Mutating a nanobody against a bacterial helix-turn-helix domain protein

Target sequence: MTTHRKRTNTDVRAEKDALYADLERGALTLGQATRRMRKIIGVSQAEYATQILKIYPRVLMAIENDRGNPTLETLEKVAKPFGLKVAFVREKPETREGEQ

Starting nanobody (VHH): QVQLQESGGGLVQAGGSLRLSCAKSGRTLNILAMGWFRQAPGKEREFVAAIDLDDGSANYADSVKGRFTILRDKGMNTAYLQMNSLEPEDTAVYYCAAGVNLFTSAGQALFWGQGTQVTVSS

The predicted pose of the binder on its target:
Amino acid sequence: MTTHRKRTNTDVRAEKDALYADLERGALTLGQATRRMRKIIGVSQAEYATQILKIYPRVLMAIENDRGNPTLETLEKVAKPFGLKVAFVREKPETREGEQ
Amino acid sequence: QVQLQESGGGLVQAGGSLRLSCAKSGRTLNILAMGWFRQAPGKEREFVAAIDLDDGSANYADSVKGRFTILRDKGMNTAYLQMNSLEPEDTAVYYCAAGVNLFTSAGQALFWGQGTQVTVSS
Repeated sequence: MTTHRKRTNTDVRAEKDALYADLERGALTLGQATRRMRKIIGVSQAEYATQILKIYPRVLMAIENDRGNPTLETLEKVAKPFGLKVAFVREKPETREGEQ
Repeated sequence: QVQLQESGGGLVQAGGSLRLSCAKSGRTLNILAMGWFRQAPGKEREFVAAIDLDDGSANYADSVKGRFTILRDKGMNTAYLQMNSLEPEDTAVYYCAAGVNLFTSAGQALFWGQGTQVTVSS
């Protein structure tokens, strides 16, 4: 039987650091990043959608599955609490470990 | 549902002091910062102070530096705003806010309290 462990501030900080690292690598879609942020905050889709983003929960579900069409306002509401902003990044042609 | 509960507001004469407190209630949420905004009648909500619950670093609005001190409880469920040398211009509804990063703007906060009135009479 596993022991239930209370999540600590150190755990939350580590999850934030992992998120930032993944974002810098370009490893996450907007939906994947949105879901990660929600999990770090510790809220359900319904809570996040209604209390923070002010959208219908089904709209958030679509966004998290990369099938939504979020407004810029919604993306900024997702980004700002994590110290992020919405911007364009240049696509890399592909990962070239060991090429050339 | 997560709620932030403020207390400690009231009426005080100019030059006086008040201490506001804000406690996280309801189920456990992952917050790393708490702070305060205020809104006077007819004005926009403005930043007052915020504190990182982990390392204790704090930000203050210029208008309150040296008069207000933000503190945190060791349990990291409560923040306090010690307000000294109060002026009539400090009269406002004070809202507790919380987030996952230290903040200075309302858009960076995730959760809000209901507000507590502070009235400073001359």

The site has a polar side, with target Asn9, Arg13, Lys16 and Tyr20, and a hydrophobic patch formed by Ile41, Ile52, Pro81 and Phe82, with Lys80 at its edge. Residues are numbered sequentially along each chain, without an antibody scheme. All structures and binding effects here are computed, and no binder has been made or tested.

Every mutation is in the nanobody, and the residues it contacts are the target's. Each mutant is compared with the parent sequence, the best design so far.

1. Q: What happens with Leu29 to Tyr and Asp52 to Glu? In CDR1, Leu29 grazes target Ile41, Gly42 and Val43, while CDR2's Asp52 forms a salt bridge with Arg13. A: The predicted effect is positive, and this mutant becomes the parent sequence. Tyr29 remains peripheral, Glu52 has no steady contact, and nanobody Asn101 gains packing on target Phe82. With several contacts lost elsewhere, the gain has no clear explanation.

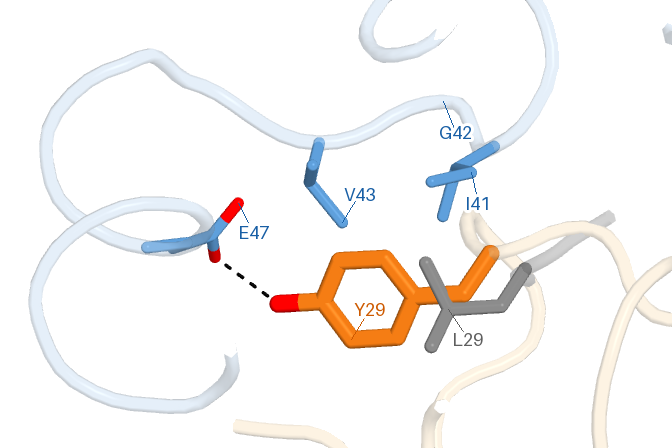
Leu29 to Tyr, with the old side chain gray, the new one orange, and target Ile41, Gly42, Val43 and Glu47 blue. Each close-up shows one of several predicted models, with close polar atoms joined by dashes; the text goes by what most predictions agree on, which may be fewer bonds.

2. Q: In CDR3, Gln108 skims target Lys80 and Pro81, and Leu110 packs against Ile41, Ile52 and Pro81. How do Gln108 to Ile and Leu110 to Trp fare? A: Computed binding goes down sharply. Ile108 packs on Lys80, and Trp110 adds Phe82 and a hydrogen bond to the Pro81 backbone. However, nanobody Val100 and Asn101 both lose Phe82, suggesting that the large indole displaces its neighbors.

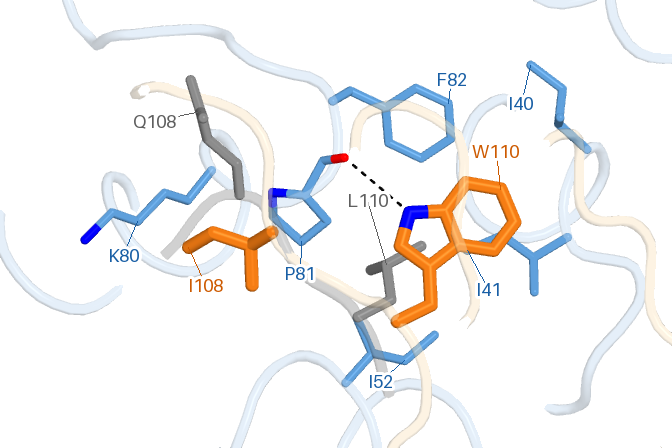
Leu110 to Trp and Gln108 to Ile, with target Ile41, Ile52, Lys80, Pro81 and Phe82.

3. Q: What follows from Arg27 to Thr and Tyr29 to Val in CDR1? Arg27 now only brushes target Lys6, and Tyr29 lies loosely by Ile41, Gly42 and Val43. A: Predicted affinity is essentially unchanged, and the parent sequence stays. Both smaller residues keep the same faint contacts, so these side chains probably contribute little.

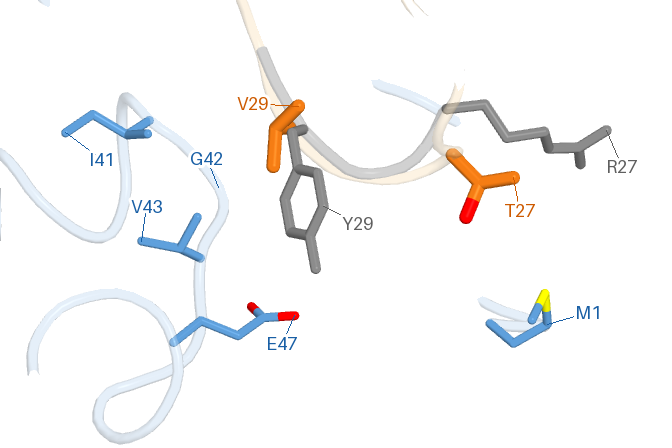
Tyr29 to Val and Arg27 to Thr, with target Ile41, Gly42, Val43 and Glu47.

4. Q: CDR1's Ile31 grazes target Asn9, while CDR3's Asn101 hydrogen-bonds to Lys16, Tyr20 and the Phe82 backbone. What do Ile31 to Leu and Asn101 to Arg do? A: The mutant is inferior by the score. Leu31 stays marginal, and Arg101 lies against Pro81, Phe82 and Gly83 without those hydrogen bonds. A long, positive side chain is probably a poor partner for Lys16.

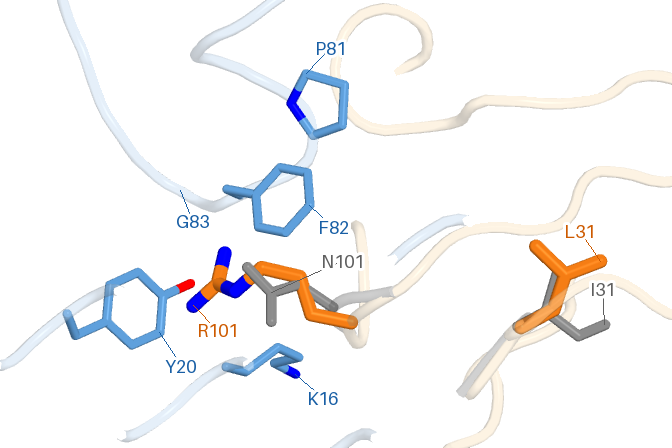
Asn101 to Arg and Ile31 to Leu, with target Lys16, Tyr20, Pro81, Phe82 and Gly83.

5. Q: What about Asn101 to Trp and Gly107 to Trp in CDR3? Asn101 bonds to target Lys16, Tyr20 and Phe82, and Gly107 lightly touches Lys80 and Pro81. A: The predicted effect is strongly negative. No reliable binding pose emerges, so new contacts cannot be read. Two bulky rings replacing small residues may simply not fit.

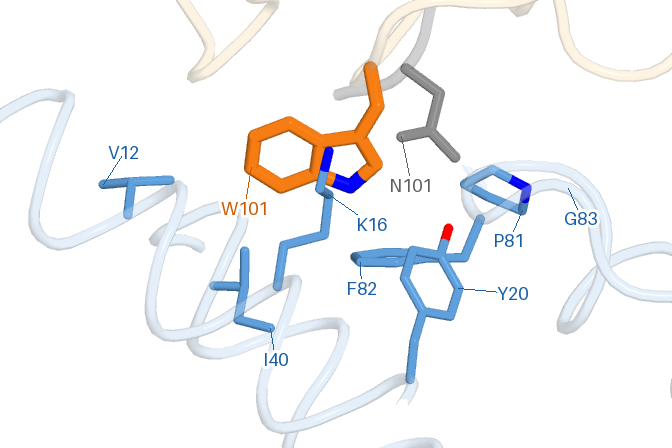
Asn101 to Trp, with target Lys16, Tyr20, Pro81 and Phe82.

6. Q: CDR2's Leu53 brushes target Asn9, and Gly107 sits loosely by Lys80 and Pro81. How do Leu53 to Val and Gly107 to Asp compare? A: Predicted affinity is higher, and both mutations pass into the new parent sequence. Val53 still only brushes Asn9, but Asp107 packs against Lys80 and forms a salt bridge with it. That charge pair is the likelier source of the gain, though neither mutation is tried alone. In this model, nanobody Glu52 also pairs with target Arg13.

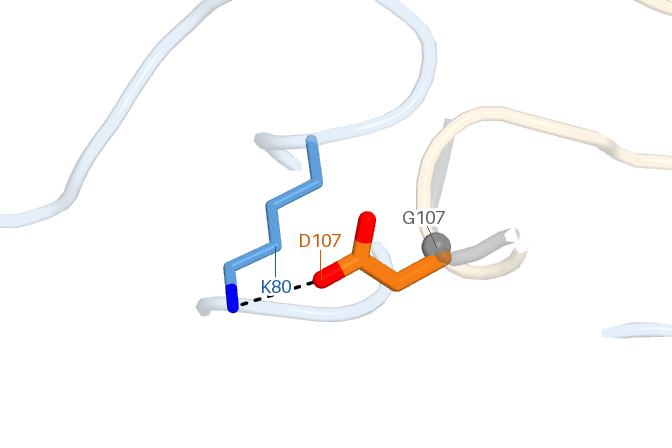
Gly107 to Asp, with target Lys80.

7. Q: What results from Val100 to Pro and Leu110 to Phe in CDR3? Val100 packs on target Phe82 and bonds to Lys16 through its backbone, while Leu110 covers Ile41, Ile52 and Pro81. A: The mutant is far inferior by the score. Both positions keep their partners and Pro100 adds Pro81, but nanobody Asn101 stops packing on Phe82. A rigid proline beside a larger ring may distort the loop.

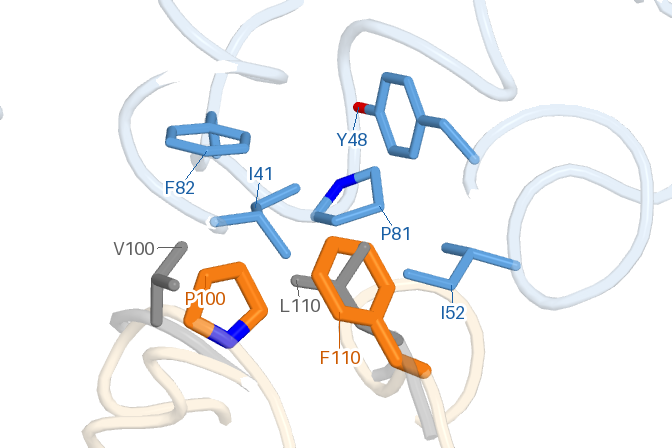
Leu110 to Phe and Val100 to Pro, with target Ile41, Ile52, Pro81 and Phe82.

8. Q: CDR1's Leu32 rests on target Asn9, Val12, Arg13 and Lys16, and CDR3's Phe111 on Ile41 and Ile52. What happens with Leu32 to Thr and Phe111 to Leu? A: Computed binding drops a long way. Thr32 only grazes Val12 and Lys16, and Leu111 has no lasting contact. Both seem too small to reach the surfaces their predecessors cover.

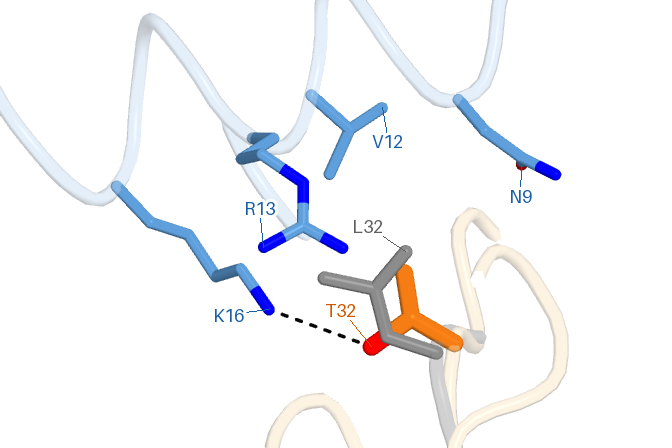
Leu32 to Thr, with target Asn9, Val12, Arg13 and Lys16.

9. Q: How do Val53 to Thr and Phe111 to Trp fare? Val53 skims target Asn9, and Phe111 packs against Ile41 and Ile52. A: Predicted affinity is lower. Thr53 gains a hydrogen bond to Arg13, but nanobody Asp54 loses its bond to Asn9, and Trp111 keeps only Ile41. The indole may fit the two isoleucines less well than a phenyl ring.

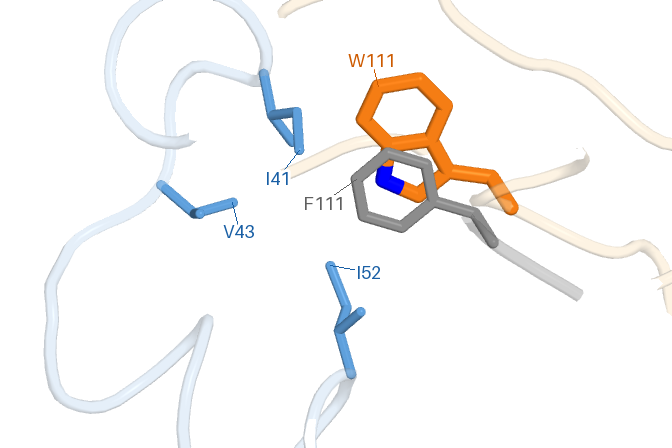
Phe111 to Trp, with target Ile41, Val43 and Ile52.

10. Q: Ile31 just reaches target Asn9, and CDR3's Ala109 just reaches Pro81. What do Ile31 to Leu and Ala109 to Ser do? A: The predicted effect is negative. Both contacts stay faint, yet nanobody Leu32 loses Arg13 and Asn101 loses Phe82. The mutations may act indirectly through loop shape, but the contacts do not show how.

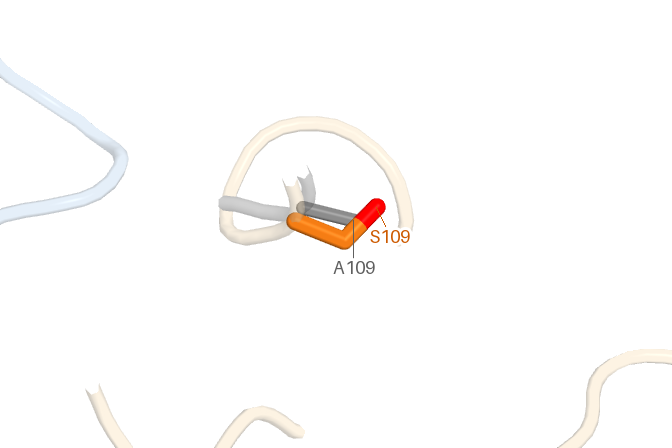
Ala109 to Ser, with no target residue near enough to draw.

11. Q: What follows from Thr28 to Val and Leu110 to Phe? CDR1's Thr28 skims target Ile41, Gly42, Val43 and Glu47, while Leu110 packs on Ile41, Ile52 and Pro81. A: Computed binding goes down. Val28 has no steady partner, and Phe110 adds Phe82 while nanobody Asn101 loses its packing there. That loss accompanies every aromatic tried at 110, which suggests crowding.

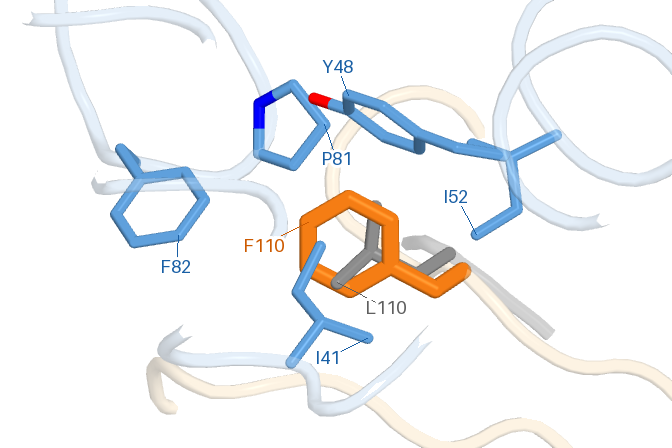
Leu110 to Phe, with target Ile41, Ile52, Pro81 and Phe82.

12. Q: Leu32 spans target Asn9, Val12, Arg13 and Lys16, and Asn101 bonds to Lys16, Tyr20 and Phe82. What about Leu32 to Phe and Asn101 to Gln? A: Predicted affinity is much lower. Phe32 keeps only Asn9 and Val12, while Gln101 holds Tyr20 and Phe82 but misses Lys16. Nanobody Glu52 also loses its salt bridge to Arg13. Both replacements let go of Lys16, perhaps because they are too large to sit as before.

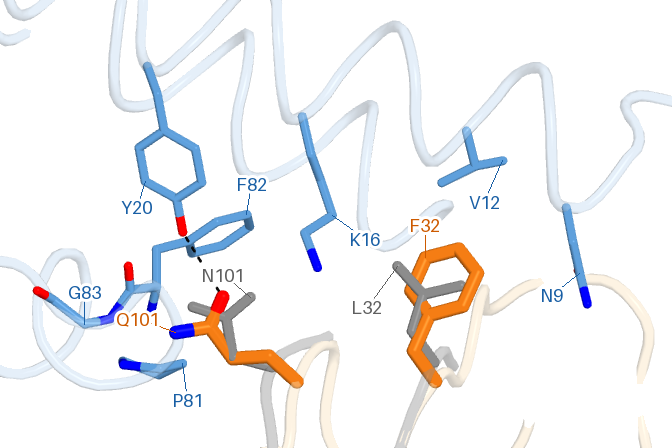
Asn101 to Gln and Leu32 to Phe, with target Asn9, Val12, Lys16, Tyr20 and Phe82.

13. Q: What results from Asn101 to Leu and Phe111 to Arg? Asn101 bonds to target Lys16, Tyr20 and Phe82, and Phe111 covers Ile41 and Ile52. A: By the score, the mutant is greatly inferior. Leu101 packs on Phe82 without hydrogen bonds, Arg111 finds no steady contact, and nanobody Asn30 loses its backbone bonds to Ile40 and Ile41. The likely problem is mismatched chemistry: a nonpolar group facing polar partners, and a charge facing hydrophobic ones.

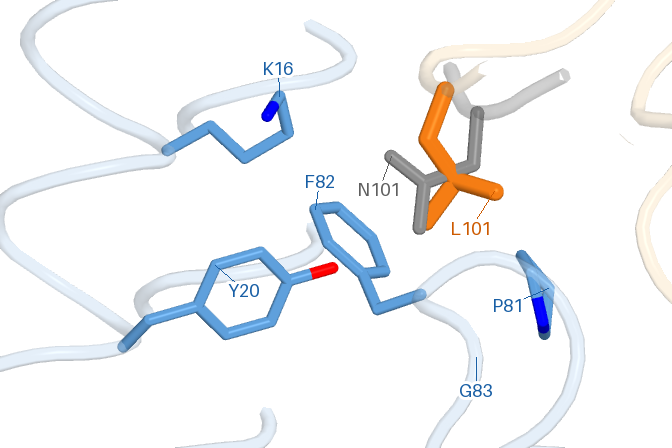
Asn101 to Leu, with target Lys16, Tyr20, Pro81 and Phe82.

14. Q: Leu32 lies along target Asn9, Val12, Arg13 and Lys16, while CDR2's Asp54 hydrogen-bonds to Asn9 and pairs with Arg13. How do Leu32 to Ile and Asp54 to Tyr compare? A: The predicted effect is large and negative. Ile32 retains only Val12, and Tyr54 merely packs on Asn9. Earlier branching at 32 probably shortens its reach, and neutral tyrosine cannot replace the salt bridge.

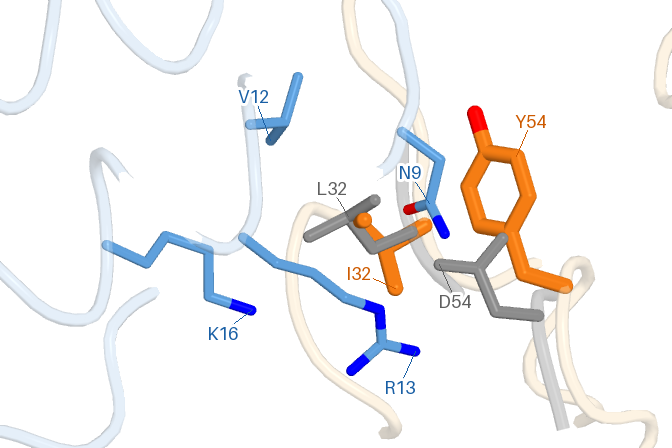
Leu32 to Ile and Asp54 to Tyr, with target Asn9, Val12, Arg13 and Lys16.

15. Q: What happens with Asn101 to Ser and Asp107 to Thr? Asn101 links target Lys16, Tyr20 and Phe82, and Asp107 pairs with Lys80. A: Computed binding falls steeply. Ser101 bonds to Lys16 and the Pro81 backbone but misses Tyr20 and Phe82, probably because it is too short. Uncharged Thr107 loses the salt bridge, and nanobody Asn30 again loses its backbone bonds to the target.

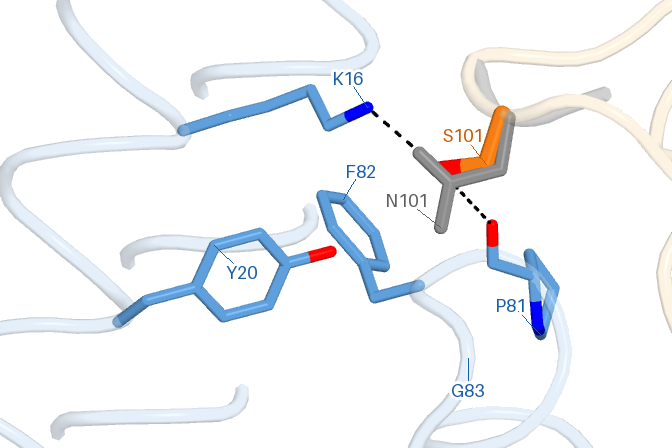
Asn101 to Ser, with target Lys16, Tyr20, Pro81 and Phe82.

16. Q: Glu52 pairs with target Arg13, and Val100 contacts Lys16 and Phe82. What do Glu52 to Asp and Val100 to Glu do? A: Predicted affinity is far lower, and the complex cannot be modelled with confidence. Since Asp52 pairs with Arg13 in the starting design, suspicion falls on Glu100, which would put a charge against the hydrophobic patch.

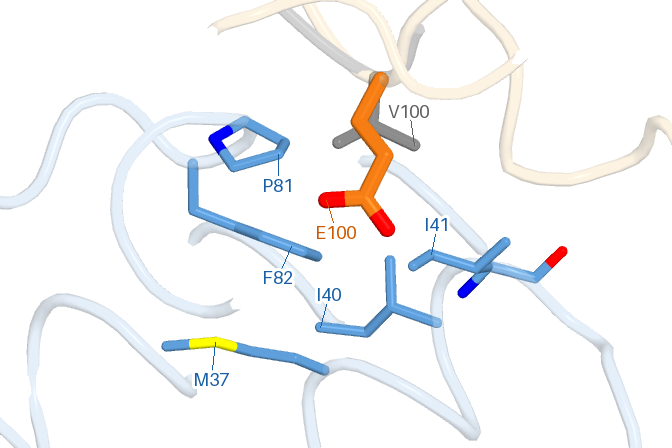
Val100 to Glu laid onto the parent's pose, with target Ile40, Ile41, Pro81 and Phe82.

17. Q: How do Thr28 to Asn and Leu32 to Phe fare? Thr28 grazes target Ile41, Gly42, Val43 and Glu47, and Leu32 packs on Asn9, Val12, Arg13 and Lys16. A: This mutant is inferior by the score. Asn28 makes no steady contact, and Phe32 again loses Lys16. Leucine's shape appears to suit this helix better than a flat ring.

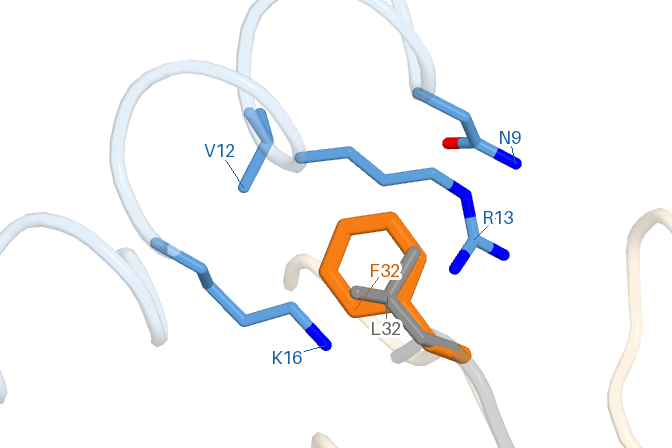
Leu32 to Phe, with target Asn9, Val12, Arg13 and Lys16.

The best design overall is mutant 6, which carries Leu29 to Tyr, Asp52 to Glu, Leu53 to Val and Gly107 to Asp. It is far superior to the start by the score, and its interface is predicted with confidence.

Final sequence: QVQLQESGGGLVQAGGSLRLSCAKSGRTYNILAMGWFRQAPGKEREFVAAIEVDDGSANYADSVKGRFTILRDKGMNTAYLQMNSLEPEDTAVYYCAAGVNLFTSADQALFWGQGTQVTVSS

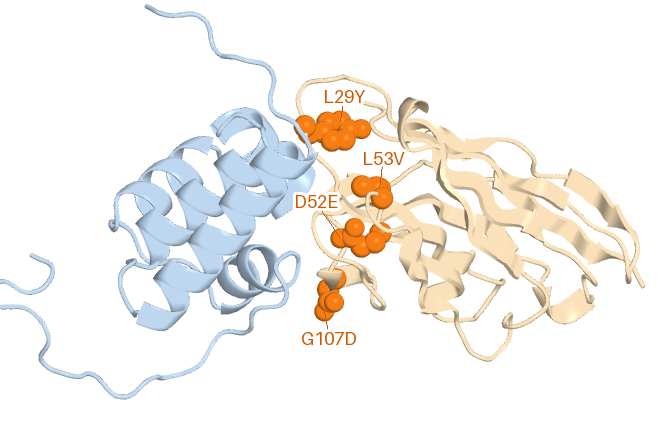
The final complex, with the target pale blue, the nanobody pale orange and the mutated side chains as orange spheres.

What does this target want from a binder? Because the mutations come in pairs, preferences at single positions are inferences.

On the polar side, the predictions favor nanobody Asn101, whose amide links target Lys16, Tyr20 and the Phe82 backbone, and Leu32, which fits along the helix from Asn9 to Lys16. They favor acidic residues at 52 and 54 facing target Arg13, and at 107 facing Lys80. On the hydrophobic patch, they favor nanobody Val100 against target Phe82, Leu110 against Ile41, Ile52 and Pro81, and Phe111 against the two isoleucines. Nanobody Asn30, never mutated here, holds the target backbone at Ile40 and Ile41.

Positions 27 and 29 appear tolerant, though a faint contact does not guarantee that a residue is free to change. The predictions argue against aromatics at 110, charges at 100 or 111, removing the acids at 54 or 107, and every replacement tried for Leu32, Asn101 or Phe111.